Designing a minibinder against MraZ

The surface this binder covers on MraZ, a transcriptional regulator from Mycobacteriales, is mostly helical. Small alanines lie among larger hydrophobic side chains, with charged residues around them. The binder is a helical protein of 88 residues. Every structure and verdict here comes from computation, and none from measurement.

Target sequence: MFFGTFTPKLDDKGRLTLPAKFREELGEGLMVVKGQDRSLAVYPKAEFLVRAKKAAEASRTNPKARAFVRNLAASADEQNLDSQGRISVSVMHRDYAGLTKECVVIGNVDFIEIWDAESWADYSAEHEEDFSDGDDEVLATFL

Starting binder: DEEEEEEEESEEELDEKLDELVETAEDWQVLYNKLPVSEEFKEAYDEFVEELREARRKFRELSKEEKKEVVEKYEEKLAKAIDEFIEQ

Structure prediction before any mutation:
Amino acid sequence: MFFGTFTPKLDDKGRLTLPAKFREELGEGLMVVKGQDRSLAVYPKAEFLVRAKKAAEASRTNPKARAFVRNLAASADEQNLDSQGRISVSVMHRDYAGLTKECVVIGNVDFIEIWDAESWADYSAEHEEDFSDGDDEVLATFL
Amino acid sequence: DEEEEEEEESEEELDEKLDELVETAEDWQVLYNKLPVSEEFKEAYDEFVEELREARRKFRELSKEEKKEVVEKYEEKLAKAIDEFIEQ
């Protein structure tokens, strides 16, 4: 399971050192994909299989699940961590997420999110206002 | 009025359905090559995709009834392939 927020830097070759506490669960291989809100998602390979099966089940009745499968097919990048615990972030993924040198890596229980630091700050400010205000219909359900 | 609620699909709708079937099957083919599924499943699925592509090449020349049968056939085959994947 993945928890916490970290601020690694993207190096000149497009590599990102993941937090040491995240590396054990990625030791059998990982998938980098486009995530929601212009972020990237990093899954352990086994977790990616579970998600693909859920998407397959959903695709029988839900056209949005089909679009999700297409996005994964177009963008999924299979990797292993290197000896220093780094992943390589492709040009396509860096462009999609607008990654610059300053990145934010976030645990999301079963997967990892990678954000550009400025994008994360903008996202957090916008959603903090929604949460604080209590007007969002979804948030009102939880509060 | 029920008369304007006909359930019958147009040929254009059938053409679109087949195109969507092919695109869906091809997207899954890309993913299955990256997933830890059996080699036997991958080989069978590749054969299915090629069969489906050949059906698309001939589809526009079929009668409307024949198009409906082909779409139903491949909807069923794709659903079965999904069932097999979920059991991997």

A script chooses the replacements, all in the binder. Each candidate is built from and compared with the current lead, which at first is the starting design.

1. Q: In helix 1, binder L31 rests against target F48, L72 and A73, while P36 in the following loop touches target L49. Does L31I with P36F sacrifice predicted binding strength?

A: Yes, a great deal. The candidate cannot be placed reliably on the target, so its contacts are unknown. Isoleucine's branch near the backbone may fit poorly, or the loop may need its proline.

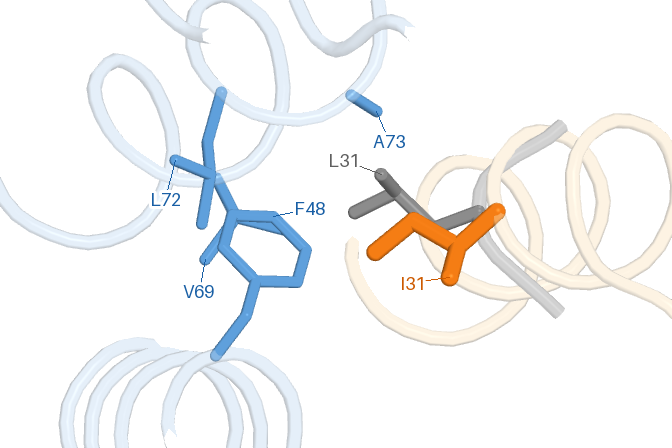
L31I is shown with target F48, V69, L72 and A73, with the old side chain gray, the new one orange and the target's residues blue. These views use one predicted model apiece and draw its polar contacts as dashes; the text counts only contacts that most of the models share.

2. Q: Q88, at the binder's tail, only grazes target K53. Which prediction fits Q88R: better, worse or tie?

A: Worse. R88 makes a backbone hydrogen bond with target K53, while binder D27 loses touch with target A73. A positive charge near a lysine may be unwelcome, but the contacts offer no clear explanation.

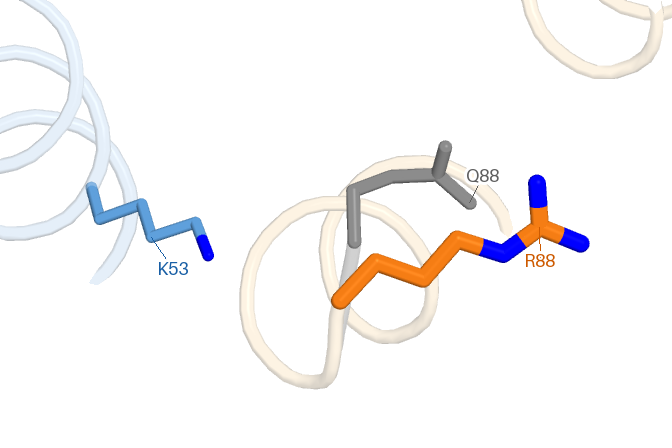
Q88R is shown beside target K53.

3. Q: Binder L31 meets target F48, L72 and A73. Further along helix 1, K34 touches target M31 and hydrogen-bonds to the backbone of target A76. Would L31F with K34Y be a gain or a loss for predicted binding?

A: A large loss, and no dependable binding arrangement emerges. Two aromatic rings a turn apart may crowd this face, though neither can be singled out.

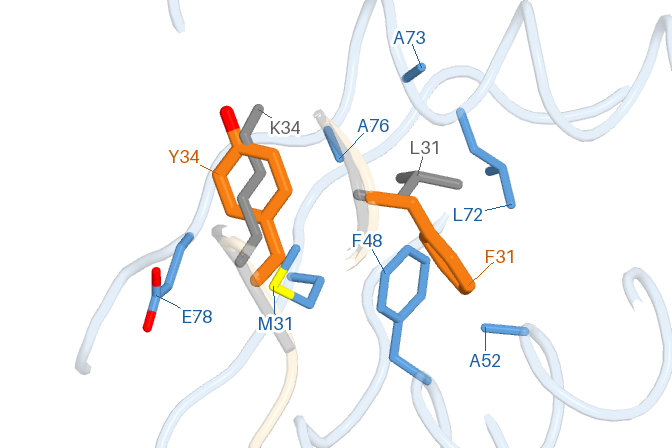
L31F and K34Y are laid onto the earlier design's pose, among target M31, F48, A52, L72, A73, A76 and E78.

4. Q: Binder K34 contacts target M31 and A76. In helix 3, F85 lies across target L49, A52, K53 and A56, and I86 meets target A56 and E57. Do K34W, F85V and I86R sacrifice modelled binding strength?

A: Yes, heavily, and the binder's position becomes uncertain. Shrinking the broad F85 ring to valine is a plausible cause, although this candidate does not isolate it.

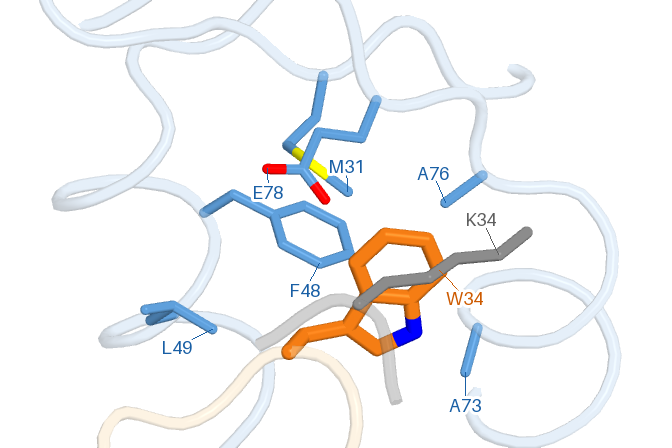
K34W is shown with target M31, F48, L49, A73, A76 and E78.

5. Q: In helix 1, T24 brushes target R66 and W28 covers target A55, A56 and V69. In helix 3, D83 forms a salt bridge with target R60. Is the T24Q, W28L, D83W candidate predicted to be better, worse or tied?

A: Worse. Q24 reaches target R66 and hydrogen-bonds to the backbone of target S59, but L28 keeps only target A56, and W83 finds no lasting partner. The lost ring and salt bridge probably outweigh the additions.

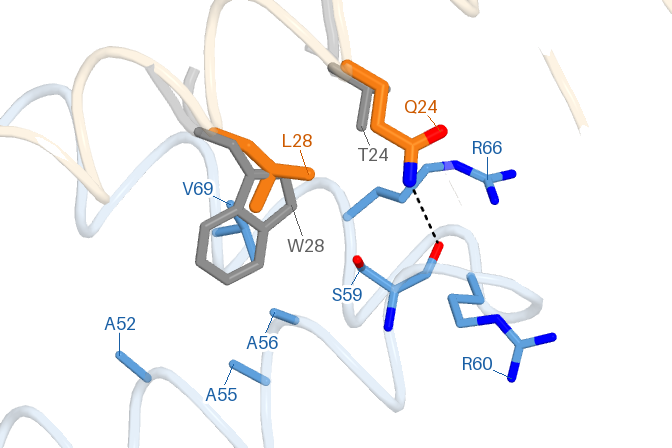
W28L and T24Q are shown with target A52, A55, A56, S59, R60, R66 and V69.

6. Q: Take binder W28 again, over target A55, A56 and V69. Would W28L alone be a gain or a loss for computed binding?

A: A large loss. Leucine touches target A56 and V69 but misses A55, and binder D27 and L31 both lose target A73. Small alanines likely leave a hollow that tryptophan fills and leucine cannot.

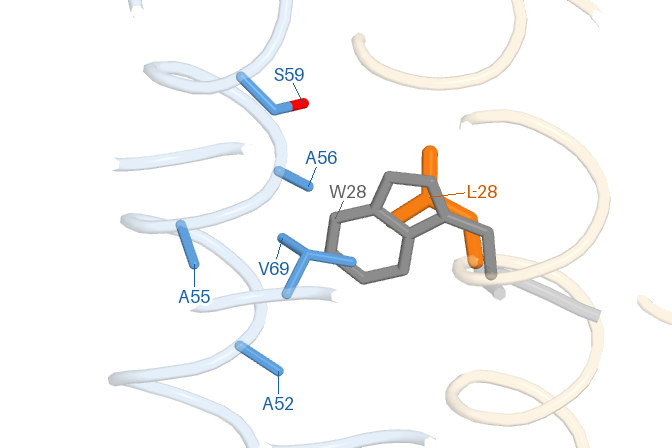
W28L is shown with target A52, A55, A56, S59 and V69.

7. Q: Binder L78, in helix 3, has no consistent contact with the target. Does L78Y sacrifice predicted binding strength?

A: No, predicted strength improves, and this candidate becomes the current lead. Y78 just reaches target S59, while binder I86 loses target A56. A longer side chain with a polar tip may suit this polar edge, though so faint a contact explains little.

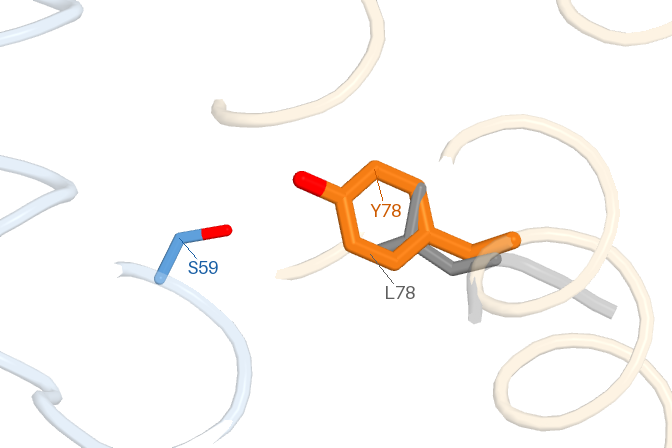
L78Y is shown beside target S59.

8. Q: Along helix 1, E23 pairs with target R70, W28 now covers target A52, A55, A56 and V69, and L31 meets target F48, L72 and A73. Which prediction fits E23I, W28G and L31F together: better, worse or tie?

A: Worse, by far. F31 adds target A52 and V69, but G28 holds nothing and I23 cannot form the salt bridge. The larger residue at 31 apparently cannot make up for those losses.

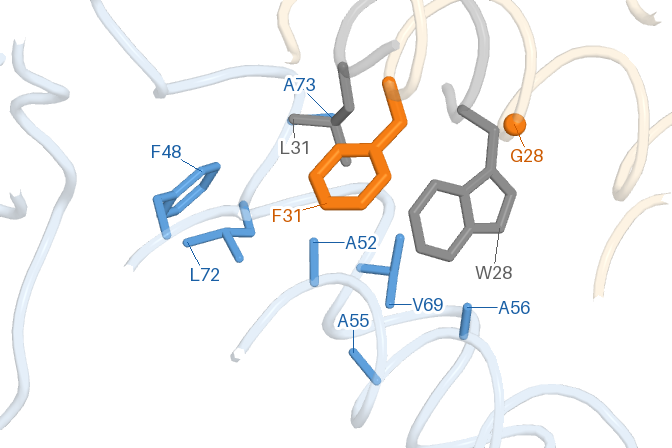
L31F and W28G are shown with target F48, A52, A55, A56, V69, L72 and A73.

9. Q: In helix 3, A79 skims target R60 and I86 leans on target E57. Would A79D with I86R be a gain or a loss for expected binding?

A: Neither one, so the current lead stays. D79 forms a salt bridge with target R60, and R86 forms one with target E57. Such pairs may earn little because their charges already interact well with water.

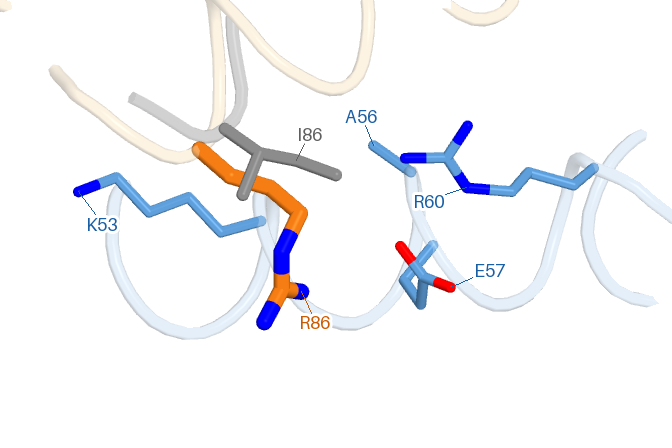
I86R is shown with target K53, A56, E57 and R60.

10. Q: D27, in helix 1, touches target A73 and forms a salt bridge with target R70. Binder P36 meets target L49, and binder I86 meets target E57. Do D27T, P36I and I86G sacrifice computed binding strength?

A: Yes, severely, leaving no trustworthy model of the complex. Glycine tends to destabilize helices and removing proline may loosen the loop, so the binder's own shape could be suffering.

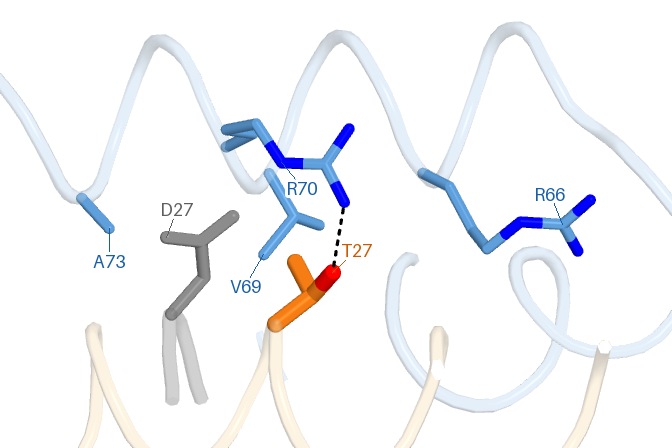
D27T is shown with target R66, V69, R70 and A73.

11. Q: Binder D27 still sits against target R70 and A73, and binder P36 against target L49. Is D27Y with P36L predicted to be better, worse or tied?

A: Worse. Y27 keeps both neighbors without the salt bridge, binder E23 also loses its bridge to target R70, and L36 shifts to target K45. Depriving the arginine of both acidic partners may be the cost, though the loop change could contribute.

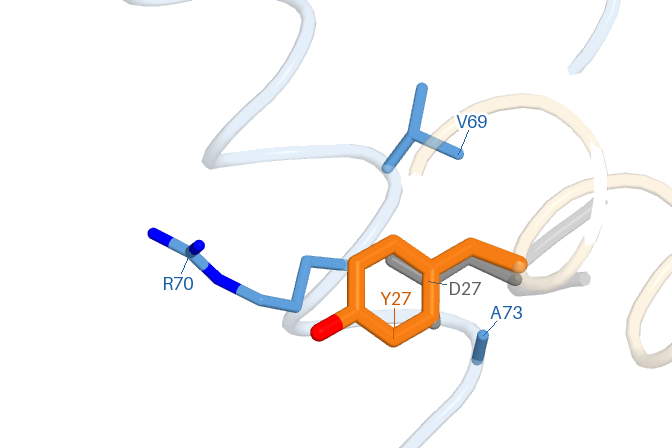
D27Y is shown with target V69, R70 and A73.

12. Q: V30 in helix 1 touches target A73, L35 in the loop touches target F48 and L49, and binder Q88 grazes target K53. Would V30W, L35M and Q88D be a gain or a loss for modelled binding?

A: A loss. M35 adds target A52, while W30 and D88 find no new partners. Binder K34 trades its hydrogen bond to target A76 for a salt bridge with target E78. With other contacts also gained, the reason for the decline is unclear.

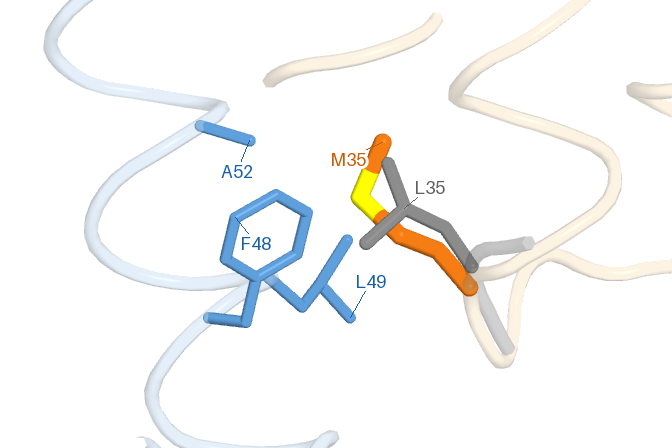
L35M is shown with target F48, L49 and A52.

13. Q: Binder I86, near the end of helix 3, rests on target E57. Does I86L sacrifice predicted binding strength?

A: No, predicted strength is roughly preserved, and the current lead stays. L86 lies against target K53 instead, and binder E20 picks up target R66. This looks like an even exchange between similar hydrophobic side chains.

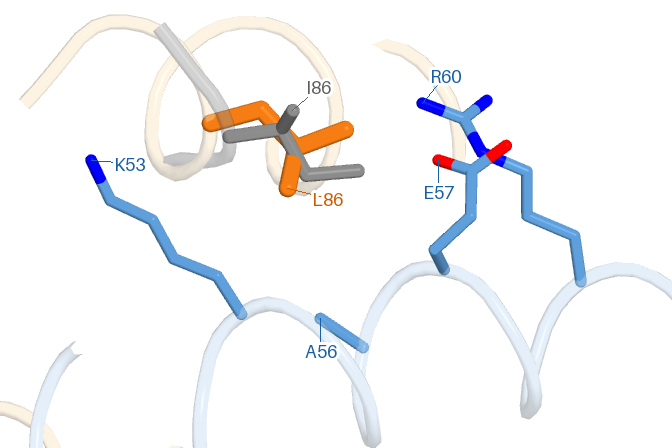
I86L is shown with target K53, A56, E57 and R60.

14. Q: Binder K34 lies along target M31 and E78 and hydrogen-bonds to the backbone of target A76, while binder I86 meets target E57. Which prediction fits K34L with I86K: better, worse or tie?

A: Worse. L34 retains only target M31. K86 forms a salt bridge with target E57 but also approaches the positive target R60. Leucine's shorter reach, charge repulsion or both may be responsible.

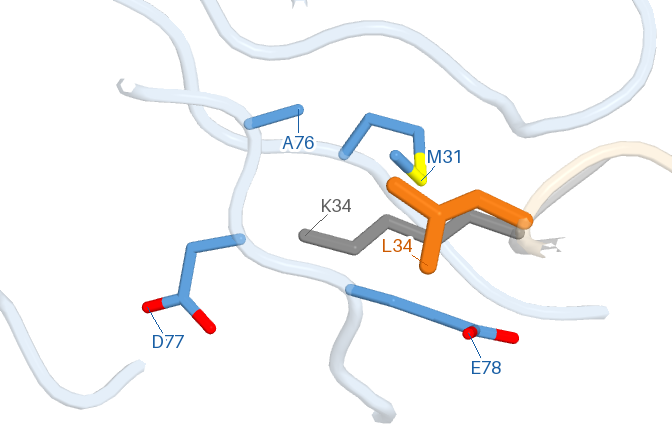
K34L is shown with target M31, A76, D77 and E78.

15. Q: In helix 1, E20 brushes target R66, and D27 pairs with target R70 and touches target A73. Binder I86 rests on target E57. Would E20D, D27A and I86L be a gain or a loss for predicted binding?

A: A gain, and all three pass into the current lead. D20 forms salt bridges with target R66 and R70, A27 tucks against target V69 and R70, and L86 meets target K53. Binder T24 and E75 also engage these arginines, while binder E23 loses its bridge. Since I86L alone ties, the helix 1 pair probably drives the gain, perhaps by placing the negative charge better.

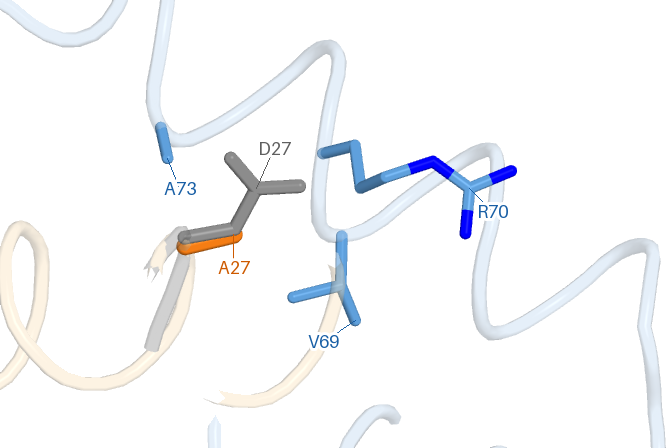
D27A is shown with target V69, R70 and A73.

16. Q: Binder K34 now touches target M31 and E78 and makes a backbone hydrogen bond with target K45. Does K34W sacrifice expected binding strength?

A: No, it is predicted to stay about level, and the replacement is not kept. W34 covers target M31, A76 and E78, but binder W28 loses target A55, perhaps offsetting any benefit. This tolerance suggests that candidate 4 suffers mainly from its other replacements.

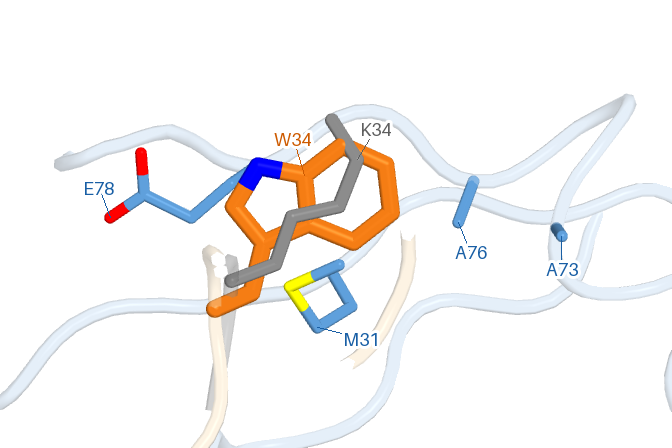
K34W is shown with target M31, A73, A76 and E78.

17. Q: Binder T24 touches target R66 and hydrogen-bonds to target R70, while binder L86 lies against target K53. Is T24D with L86F predicted to be better, worse or tied?

A: Much worse, with no convincing placement on the target. Aspartate may upset the polar network beside binder D20, or the rigid ring may fit poorly at 86. The two effects cannot be separated.

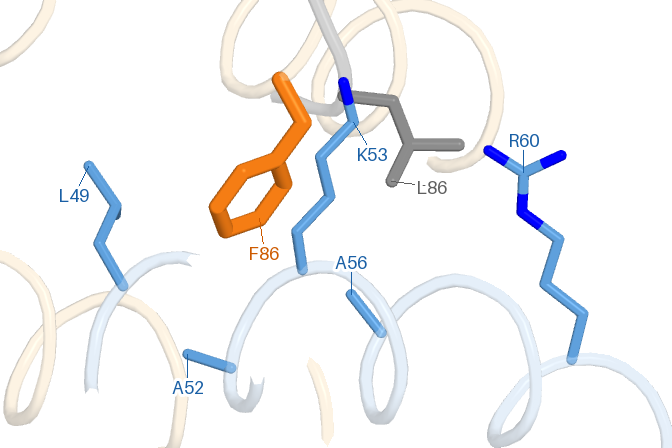
L86F is shown with target L49, A52, K53, A56 and R60.

18. Q: Binder E23, in helix 1, now only skims target R70. Would E23L be a gain or a loss for computed binding?

A: Neither one, and E23 stays. L23 settles against target R70. With binder D20 serving that arginine, a charge at 23 seems dispensable.

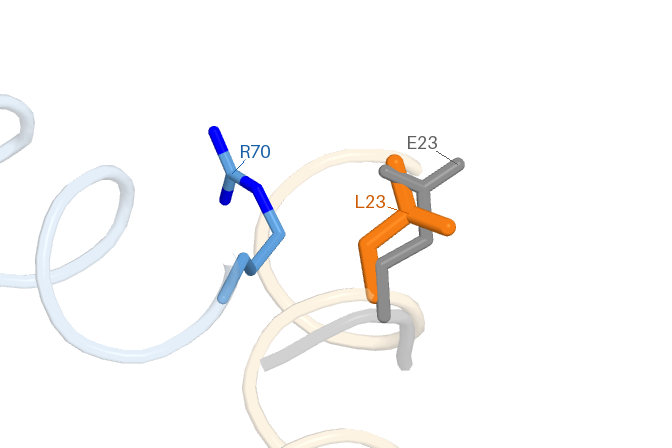
E23L is shown beside target R70.

19. Q: Binder K34 contacts target M31, K45 and E78, and binder L86 touches target K53, with a backbone hydrogen bond as well. Does K34M with L86M sacrifice predicted binding strength?

A: No, predicted strength improves, and both join the current lead. M34 lies across target M31, A76 and E78, while M86 keeps the contacts with target K53. Flexible, unbranched methionine may follow these surfaces more closely, though neither replacement can be credited alone.

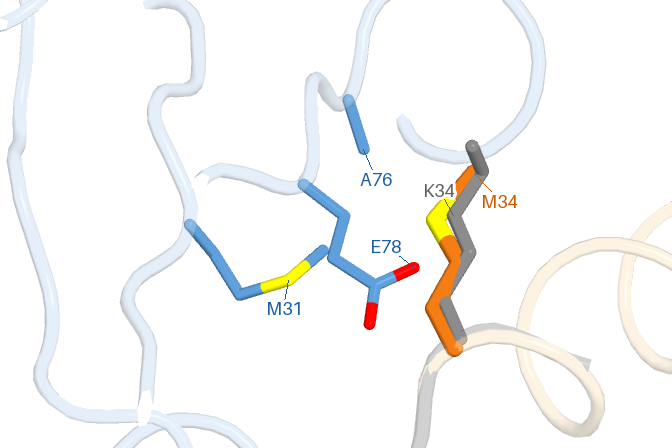
K34M is shown with target M31, A76 and E78.

Candidate 19 is the best design overall and is predicted to bind far better than the start, with a confidently modelled interface. It carries E20D, D27A, K34M, L78Y and I86M.

Final binder: DEEEEEEEESEEELDEKLDDLVETAEAWQVLYNMLPVSEEFKEAYDEFVEELREARRKFRELSKEEKKEVVEKYEEKYAKAIDEFMEQ

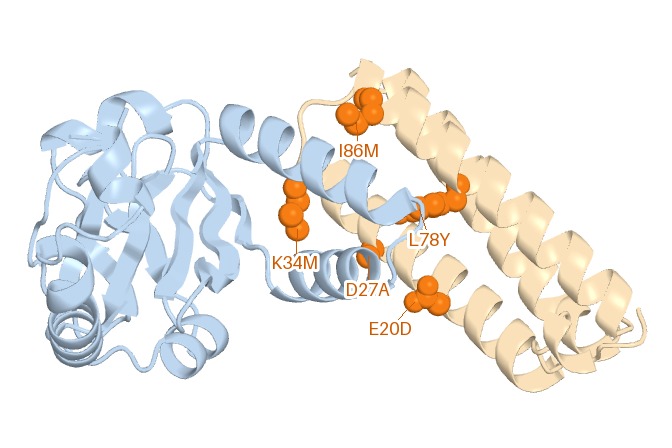
The whole final complex is shown with the target pale blue, the binder pale orange and the side chains that differ from the start as orange spheres.

What, then, does MraZ want from a binder? The predictions favor a hydrophobic center, with binder W28 over target A52, A55, A56 and V69, binder L31 and L35 around target F48, and binder F85 along the target helix from L49 to A56. The case for a large ring at 28 is direct, whereas 31, 35 and 85 change only alongside other positions.

Around that center, they favor aspartate at binder position 20 facing target R66 and R70, together with threonine at 24 and a small alanine at 27. Tyrosine at 78 helps on its own, and methionines at 34 and 86 help as a pair. Binder E75 and D83 supply further acidic partners for target R66 and R60.

The predictions discourage shrinking binder W28 or putting arginine at 88, and every combination that disturbs binder L31, P36 or F85 fares worse. They also suggest keeping an acidic partner for target R70, while extra salt bridges from binder positions 79 and 86 bring no clear benefit.